Designing a minibinder against the JetD C-terminal domain

The binder covers a helical face rich in aromatic side chains, the start of the target chain and several nearby polar residues. The target is the Wadjet protein JetD C-terminal domain-containing protein from Clostridium perfringens. Every structure and binding outcome here is computed rather than measured.

Target sequence: MYLGDIDYEGIVIYESFYKYFSNKYNVKPFVNGYIKMIDKVEVLDFELPLTKDGQNRNIQDIFFANFNLAYKSRIHNILEDNLYIPQEILNIKDL

Starting binder, 92 residues: QKSIIEEQAEFFTNYLRRNGRPGLTFRVSIFIQDGDDKYLLNAAHEYLYEDKDKGEYVYDLFLNLYKKAPTDDPFDYYFFDGISMRIFAKVN

This is the structural model for those sequences.
Amino acid sequence: MYLGDIDYEGIVIYESFYKYFSNKYNVKPFVNGYIKMIDKVEVLDFELPLTKDGQNRNIQDIFFANFNLAYKSRIHNILEDNLYIPQEILNIKDL
Amino acid sequence: QKSIIEEQAEFFTNYLRRNGRPGLTFRVSIFIQDGDDKYLLNAAHEYLYEDKDKGEYVYDLFLNLYKKAPTDDPFDYYFFDGISMRIFAKVN
């Protein structure tokens, strides 16, 4: 299970990781971890940082296929607002 | 036969060589199951500088592999293996 930042490059890295290892391993994102990151932003009304410059934005549907429509839309809205969710928002007790 | 940490290092090295640029940062947590054994891999990298004479970006890559202890505590992981290496990526 893979967990990283919710930003354009973080999604691109996951999709590259999936393509590299999927022939040998069952590669999946840690969906519950990502959901808790997203939910924590809304519960705490956390002010999200701006997307870092120069990110690779060539996203395919490998990452998003793991989420339902509601969470897809929430992630898309964050990215389209030029914001991101750092992995550091999540701590071990949230899992 | 490559170890778990060597396979992961191969991926992140290739990614940095292909996609590395000033300001690229990532931290990744990967939970791995290998039969009955469970691991946690933390992967991080840091951009250091550009070597203009060689036309390269220079990064440090850090991988730390932890193994789940055979206890009932779901958070009982211990340090199992580690790699640190310097990556040189051609400027495009």

Each round starts from the best design so far. Substituted residues always belong to the binder, and the partners they touch belong to the target.

Round 1. Glutamine 8 in the first helix rests against target Phe17 and Phe21, while loop positions 20 and 22 make no lasting contact. What follows from changing glutamine 8 to valine, glycine 20 to proline and proline 22 to lysine?

Result: Predicted binding is improved, and all three substitutions are carried forward. Val8 keeps only Phe21, but binder Ile4 gains Tyr25, Glu7 gains Phe21 and Arg21 gains Asn56. The helix may settle better, though no single substitution can be credited.

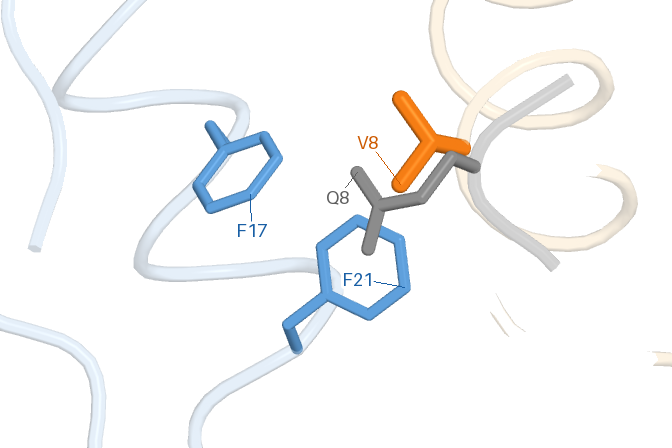
Glutamine 8 to valine near target Phe17 and Phe21, with the old side chain gray, the new orange and target residues blue. In every panel, a dashed line is a polar contact in that particular model; only those that persist from model to model count as bonds in the text.

Round 2. Helix residue Ile4 touches Tyr25. In the first strand, Arg27 grazes Leu3 through Asp5, Gln87 and Glu88, and Ser29 hydrogen-bonds to Leu3 and Gln87. What about isoleucine 4 to phenylalanine, arginine 27 to histidine and serine 29 to glutamine?

Result: Predicted binding is about unchanged, so none is kept. Phe4 adds Phe21, His27 makes a backbone hydrogen bond to Gln87, and Gln29 preserves serine's bonds.

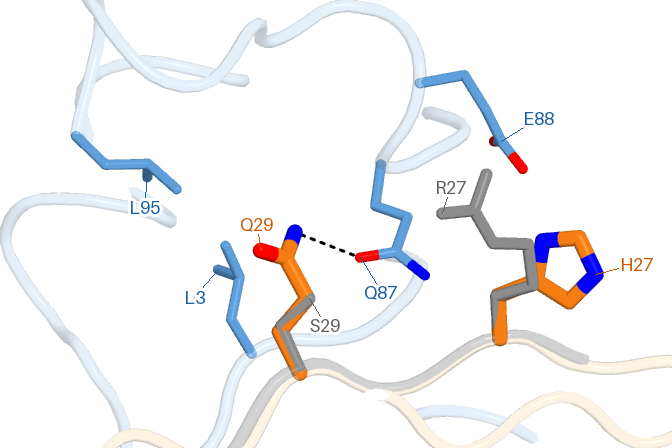
Serine 29 to glutamine and arginine 27 to histidine near target Leu3, Gln87 and Glu88.

Round 3. Helix residue Asn14 brushes Tyr20, loop residue Asn19 brushes Asn56, and strand residue Phe31 lies against Met1 and Phe30. How do asparagine 14 to phenylalanine, asparagine 19 to lysine and phenylalanine 31 to isoleucine fare?

Result: Computed binding holds level, and the set is dropped. Phe14 leans on Tyr20, while Ile31 keeps a backbone bond to Met1 but loses Phe30. Gains and losses may cancel.

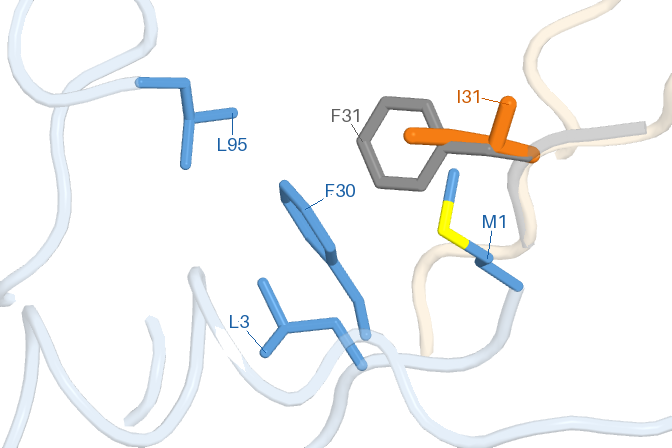
Phenylalanine 31 to isoleucine near target Met1 and Phe30.

Round 4. In the helix, Glu7 forms a salt bridge with Lys24 and contacts Phe21 and Tyr25, while Phe11 nestles among Ser16, Phe17, Tyr20 and Phe21. Strand residue Phe26 touches Ile13. What happens with glutamate 7 to phenylalanine, phenylalanine 11 to lysine and phenylalanine 26 to methionine?

Result: Predicted affinity falls, and the variant is discarded. In a different pose, Phe7 occupies Phe11's former site, Lys11 hardly reaches the target, and Met26 meets Glu9 and Ile13. This suggests that the aromatic patch prefers a ring to a charge.

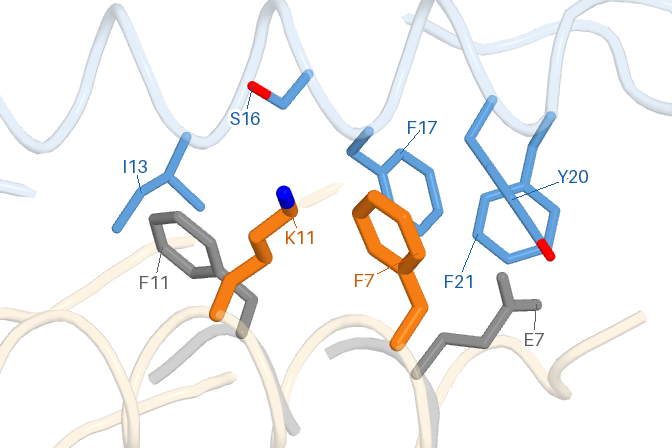
Glutamate 7 to phenylalanine and phenylalanine 11 to lysine near target Phe17, Tyr20 and Phe21, with the old binder overlaid on the new pose.

Round 5. Glu7 bonds to Lys24 and Tyr25, Asn14 skims Tyr20, and loop residue Phe75 touches Ile92. What comes of glutamate 7 to leucine, asparagine 14 to glutamine and phenylalanine 75 to leucine?

Result: The variant performs about equally in silico and is not kept. Leu7 retains only Phe21, Gln14 rests on Tyr20, and Leu75 still meets Ile92. Glutamate's polar bonds seem dispensable, unless the other substitutions compensate.

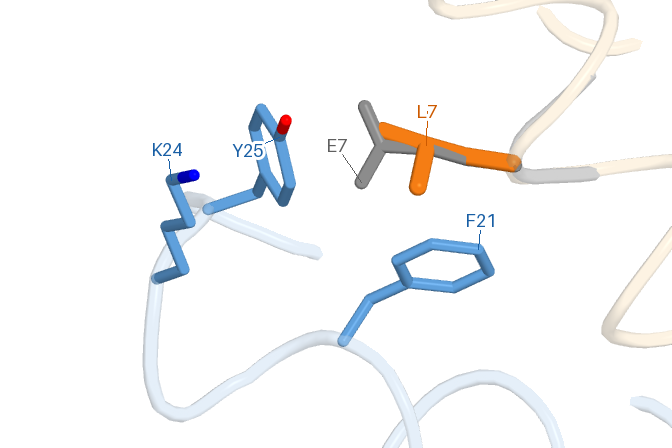
Glutamate 7 to leucine near target Phe21, Lys24 and Tyr25.

Round 6. Phe11 fills the aromatic patch, Arg27 lies loosely near Asp5 and Glu88, and Phe31 covers Met1 and Phe30. What do phenylalanine 11 to histidine, arginine 27 to leucine and phenylalanine 31 to tryptophan do?

Result: Computed binding goes down sharply, and the set is rejected. No reliable pose emerges, so contacts cannot explain it. A smaller, more polar ring at 11 is one possible cause.

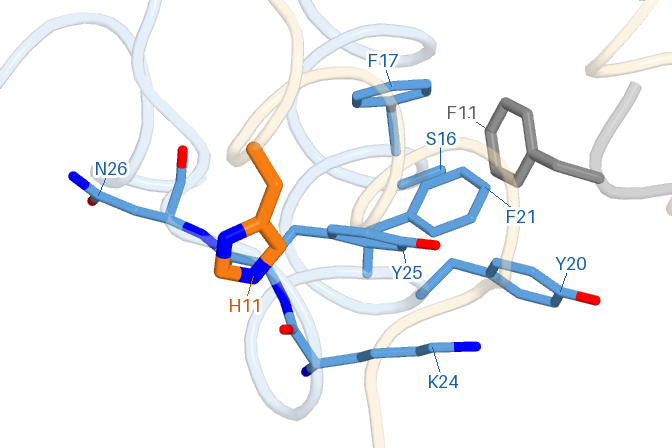
Phenylalanine 11 to histidine near target Phe17, Tyr20 and Phe21, with the variant overlaid on the earlier pose.

Round 7. Glu7 pairs with Lys24, Val8 touches Phe21, and loop residue Leu24 lies against Glu9. How does the design respond to glutamate 7 to aspartate, valine 8 to phenylalanine and leucine 24 to lysine?

Result: It is predicted to bind worse and is set aside. Binder Asp7 keeps glutamate's polar bonds, Phe8 spans Phe17, Phe21 and Tyr25, and binder Lys24 forms a salt bridge with target Asp7. Although binder Glu10 loses its bond to Tyr20, the contacts offer no clear explanation.

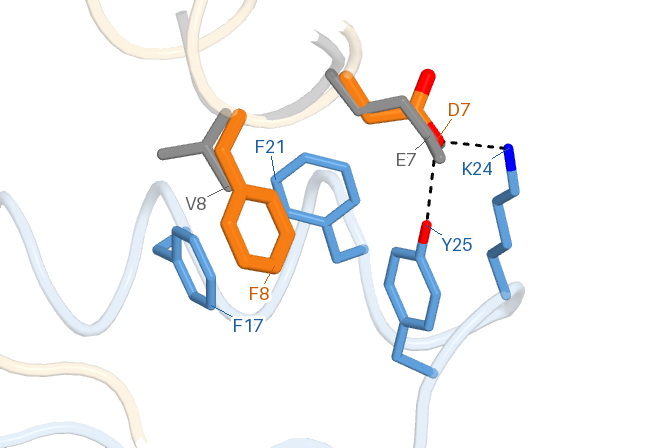
Glutamate 7 to aspartate and valine 8 to phenylalanine near target Phe17, Phe21, Lys24 and Tyr25.

Round 8. Leu24 touches Glu9, strand residue Val28 touches Tyr2, and Phe75 touches Ile92. What is the effect of leucine 24 to glycine, valine 28 to alanine and phenylalanine 75 to glycine?

Result: Predicted affinity hardly moves, and nothing is retained. Both glycines lose contact, Ala28 still reaches Tyr2, and binder Arg21 and Thr25 gain bonds to Asp53 and Lys52. The trimmed side chains appear unnecessary in this pose.

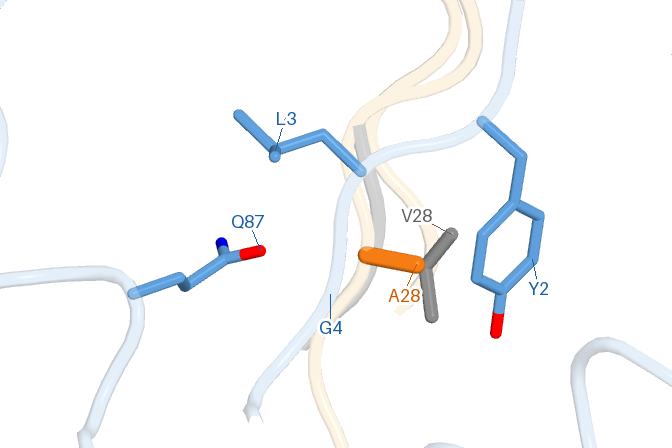
Valine 28 to alanine near target Tyr2 and Leu3.

Round 9. With Glu7 bonded to Lys24 and Tyr25, Asn14 near Tyr20, and Phe31 on Met1 and Phe30, what follows from glutamate 7 to serine, asparagine 14 to arginine and phenylalanine 31 to tryptophan?

Result: Predicted binding is essentially unchanged, so these are dropped. Ser7 keeps only Phe21, Arg14 lies on Tyr20, and Trp31 adds Leu3 and Leu95. Tryptophan alone is therefore unlikely to explain round 6.

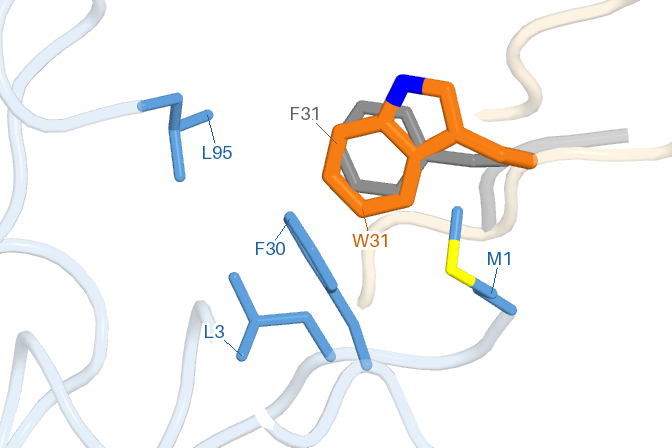
Phenylalanine 31 to tryptophan near target Met1, Leu3, Phe30 and Leu95.

Round 10. Asn19 grazes Asn56, Arg27 skims the area around Gln87, and Val28 meets Tyr2. What about asparagine 19 to tyrosine, arginine 27 to lysine and valine 28 to glutamine?

Result: Computed binding stays about the same, and none is adopted. Tyr19 and Lys27 remain peripheral, and Gln28 keeps Tyr2, a contact that apparently tolerates a polar side chain.

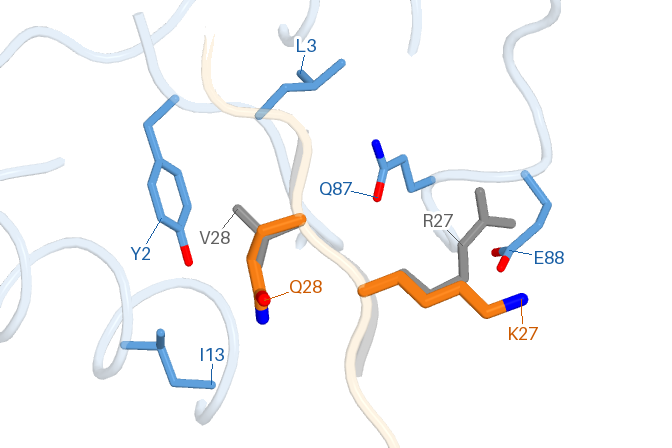
Valine 28 to glutamine and arginine 27 to lysine near target Tyr2, Gln87 and Glu88.

Round 11. Loop residue Arg21 forms a salt bridge with Glu9, Phe31 covers Met1 and Phe30, and Phe75 meets Ile92. How do arginine 21 to asparagine, phenylalanine 31 to leucine and phenylalanine 75 to tryptophan fare?

Result: The variant is predicted to bind about as well and is not kept. Asn21 hydrogen-bonds to Glu9 and the Gly54 backbone, perhaps making up for the salt bridge. Leu31 loses Phe30, while Trp75 adds Leu95.

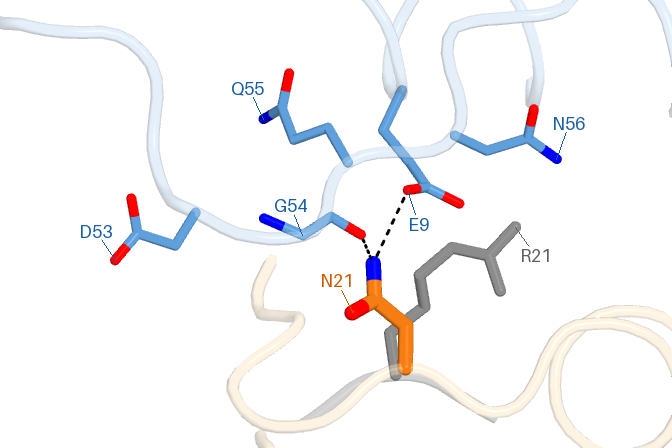
Arginine 21 to asparagine near target Glu9, Gly54 and Asn56.

Round 12. Helix residue Glu10 hydrogen-bonds to Tyr20, Val28 touches Tyr2, and Phe75 touches Ile92. What comes of glutamate 10 to asparagine, valine 28 to serine and phenylalanine 75 to aspartate?

Result: Predicted affinity is roughly steady, and the set is left behind. Asn10 only brushes Tyr20, Ser28 keeps Tyr2, and Asp75 loses contact. The surrendered interactions probably contribute little here.

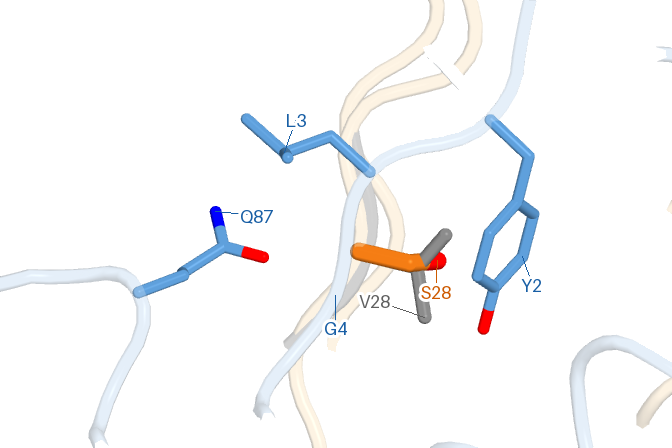
Valine 28 to serine near target Tyr2 and Leu3.

Round 13. Thr25 in the first strand grazes Lys52, while positions 45 and 90, in the second and fourth strands, have no stable target partner. What happens with threonine 25 to asparagine, histidine 45 to alanine and lysine 90 to proline?

Result: Predicted affinity rises greatly, and all three are carried forward. None of the new residues holds a target contact, yet the pose shifts. The first strand trades its backbone pairing with Met1 and Leu3 for a longer run: binder Arg27 with Asp5, Ser29 with Phe30, Phe31 with Lys28 and Gln33 with Asn26. Binder Phe12 also gains Ile13 and Phe17. The substitutions may act indirectly by reshaping the binder's sheet, but their separate roles are unknown.

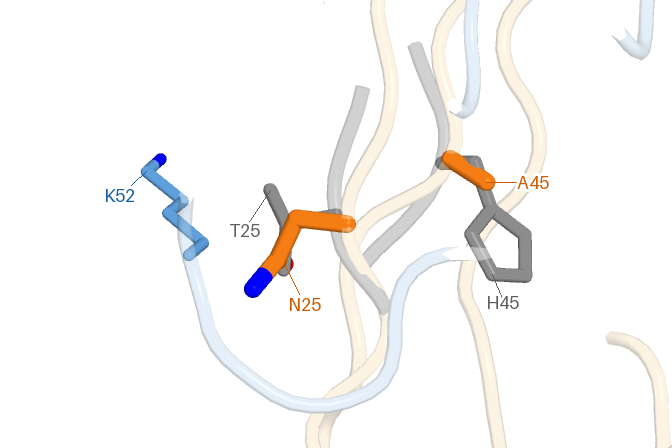
Threonine 25 to asparagine and histidine 45 to alanine, shown with target Lys52.

Round 14. Phe31 and Gln33 now pair with Lys28 and Asn26, and Asn42 in the second strand hydrogen-bonds to the Tyr2 backbone. What do phenylalanine 31 to asparagine, glutamine 33 to tyrosine and asparagine 42 to aspartate do?

Result: Computed binding barely changes, so none is kept. Asn31 and Tyr33 preserve the pairing, and Asp42 touches Tyr2 without the bond. Positions 31 and 33 are probably tolerant because their hydrogen bonds use backbone atoms.

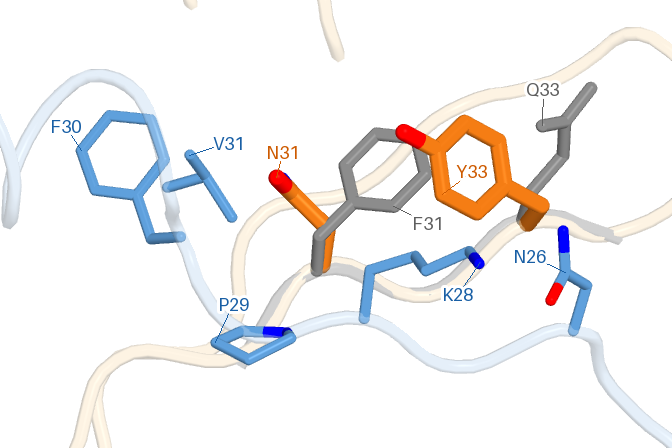
Phenylalanine 31 to asparagine and glutamine 33 to tyrosine near target Asn26, Lys28 and Phe30.

Round 15. Along the first strand, Ile30 presses on Tyr14 and Phe17, Ile32 on Phe17 and Tyr25, and Gln33 pairs with Asn26. What follows from isoleucine 30 to glutamate, isoleucine 32 to lysine and glutamine 33 to methionine?

Result: The variant underperforms badly in silico and is rejected. The pose moves, Glu30 loses contact, Lys32 and Met33 merely skim Asn26, and binder Arg27 releases Asp5. The likely cause is the cost of burying charges against aromatic rings.

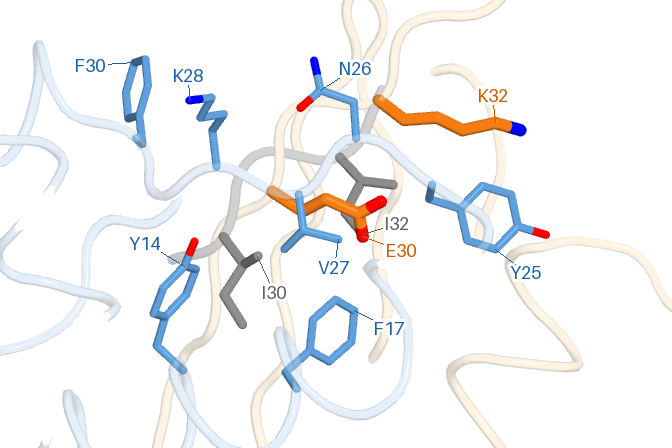
Isoleucine 30 to glutamate and isoleucine 32 to lysine near target Tyr14, Phe17 and Tyr25.

Round 16. Phe11 occupies the aromatic patch, its helix neighbor Tyr15 bonds to Glu9 and covers Ile13, and Arg27 forms salt bridges with Asp5 and Glu88. What about phenylalanine 11 to lysine, tyrosine 15 to aspartate and arginine 27 to tyrosine?

Result: Predicted binding is greatly reduced, and the set is discarded. Without a dependable pose, the reasons are conjecture: lost aromatic packing, lost salt bridges, or repulsion between binder Asp15 and target Glu9.

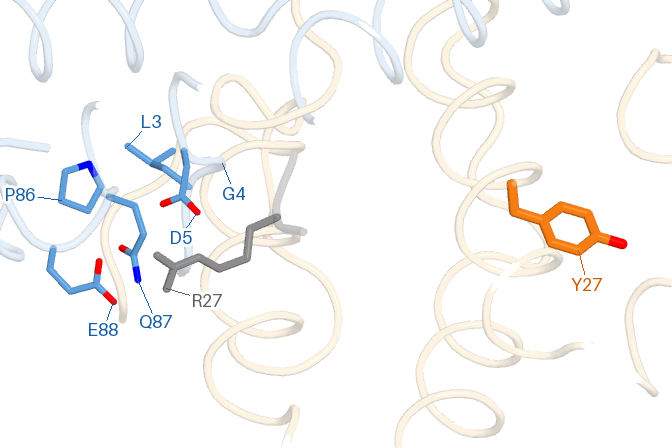
Arginine 27 to tyrosine near target Asp5 and Glu88, with the variant overlaid on the earlier pose.

Round 17. Ser29 bonds to Gly4, Phe30 and Tyr34, strand residue Asp34 touches Tyr25, and Phe75 now sits among Phe30, Asn32, Gly33, Lys36 and Leu95. How do serine 29 to threonine, aspartate 34 to glutamate and phenylalanine 75 to tyrosine fare?

Result: Computed binding goes down steeply, and none is retained. Thr29 returns to the earlier partners Leu3 and Gln87, Glu34 loses contact, and Tyr75 moves to Ile92 and Lys93. Each substitution is conservative but adds bulk, which the closer fit may not accommodate.

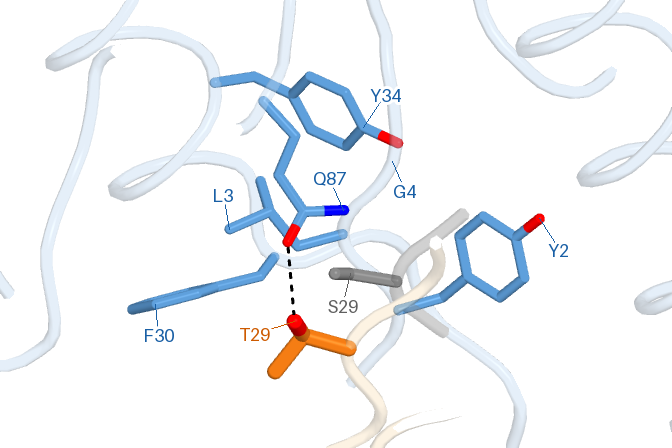
Serine 29 to threonine near target Leu3, Gly4, Phe30 and Tyr34.

Round 18. Glu7 bonds to Lys24 and Tyr25, Arg27 bridges Asp5 and Glu88, and Ile30 rests on Tyr14 and Phe17. What comes of glutamate 7 to tryptophan, arginine 27 to lysine and isoleucine 30 to methionine?

Result: The variant is predicted to bind far worse and is dropped. Trp7 touches Phe21 and Lys24, Lys27 keeps only Glu88, Met30 keeps only Phe17, and the strand reverts to Met1 and Leu3. Lysine is tolerated in round 10, so arginine's broader charged group may matter only in the newer pose, though the other substitutions could also be responsible.

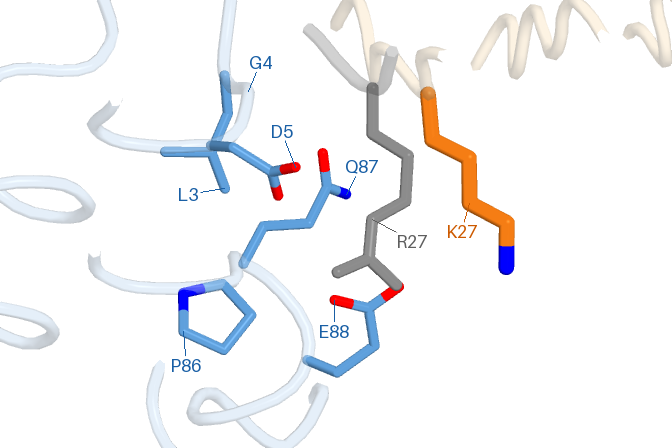
Arginine 27 to lysine near target Asp5, Gln87 and Glu88.

The best design overall comes from round 13 and is predicted to bind far better than the start. It carries Val8, Pro20, Lys22, Asn25, Ala45 and Pro90.

Final sequence: QKSIIEEVAEFFTNYLRRNPRKGLNFRVSIFIQDGDDKYLLNAAAEYLYEDKDKGEYVYDLFLNLYKKAPTDDPFDYYFFDGISMRIFAPVN

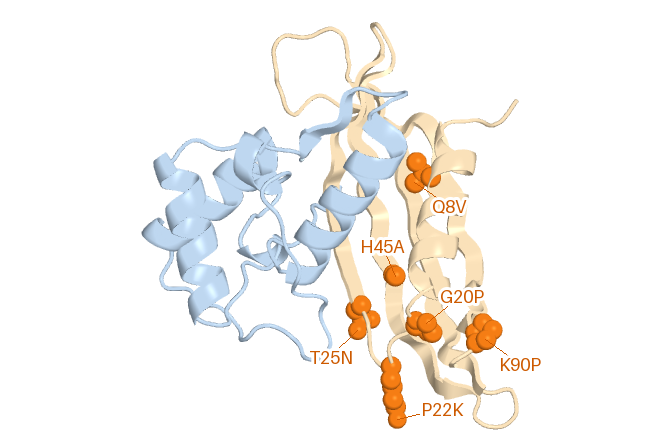
The final complex, with the target pale blue, the binder pale orange and side chains that differ from the start as orange spheres.

The predictions favor a binder that covers the target's Ile13, Tyr14, Phe17, Tyr20 and Phe21 with nonpolar surface: aromatic rings at binder positions 11, 12 and 15, and isoleucines at 30 and 32. They also favor a strand paired with target Asn26, Lys28 and Phe30, accompanied by arginine at binder position 27 between target Asp5 and Glu88, a small serine at 29 and phenylalanine at 75. Binder positions 31 and 33 appear more flexible in their choice of side chain.

These preferences are inferred from grouped substitutions. They argue against charges at binder positions 11, 15, 30 and 32, against added bulk around 29, 34 and 75, and against assuming that a position tolerant in one pose stays tolerant in another.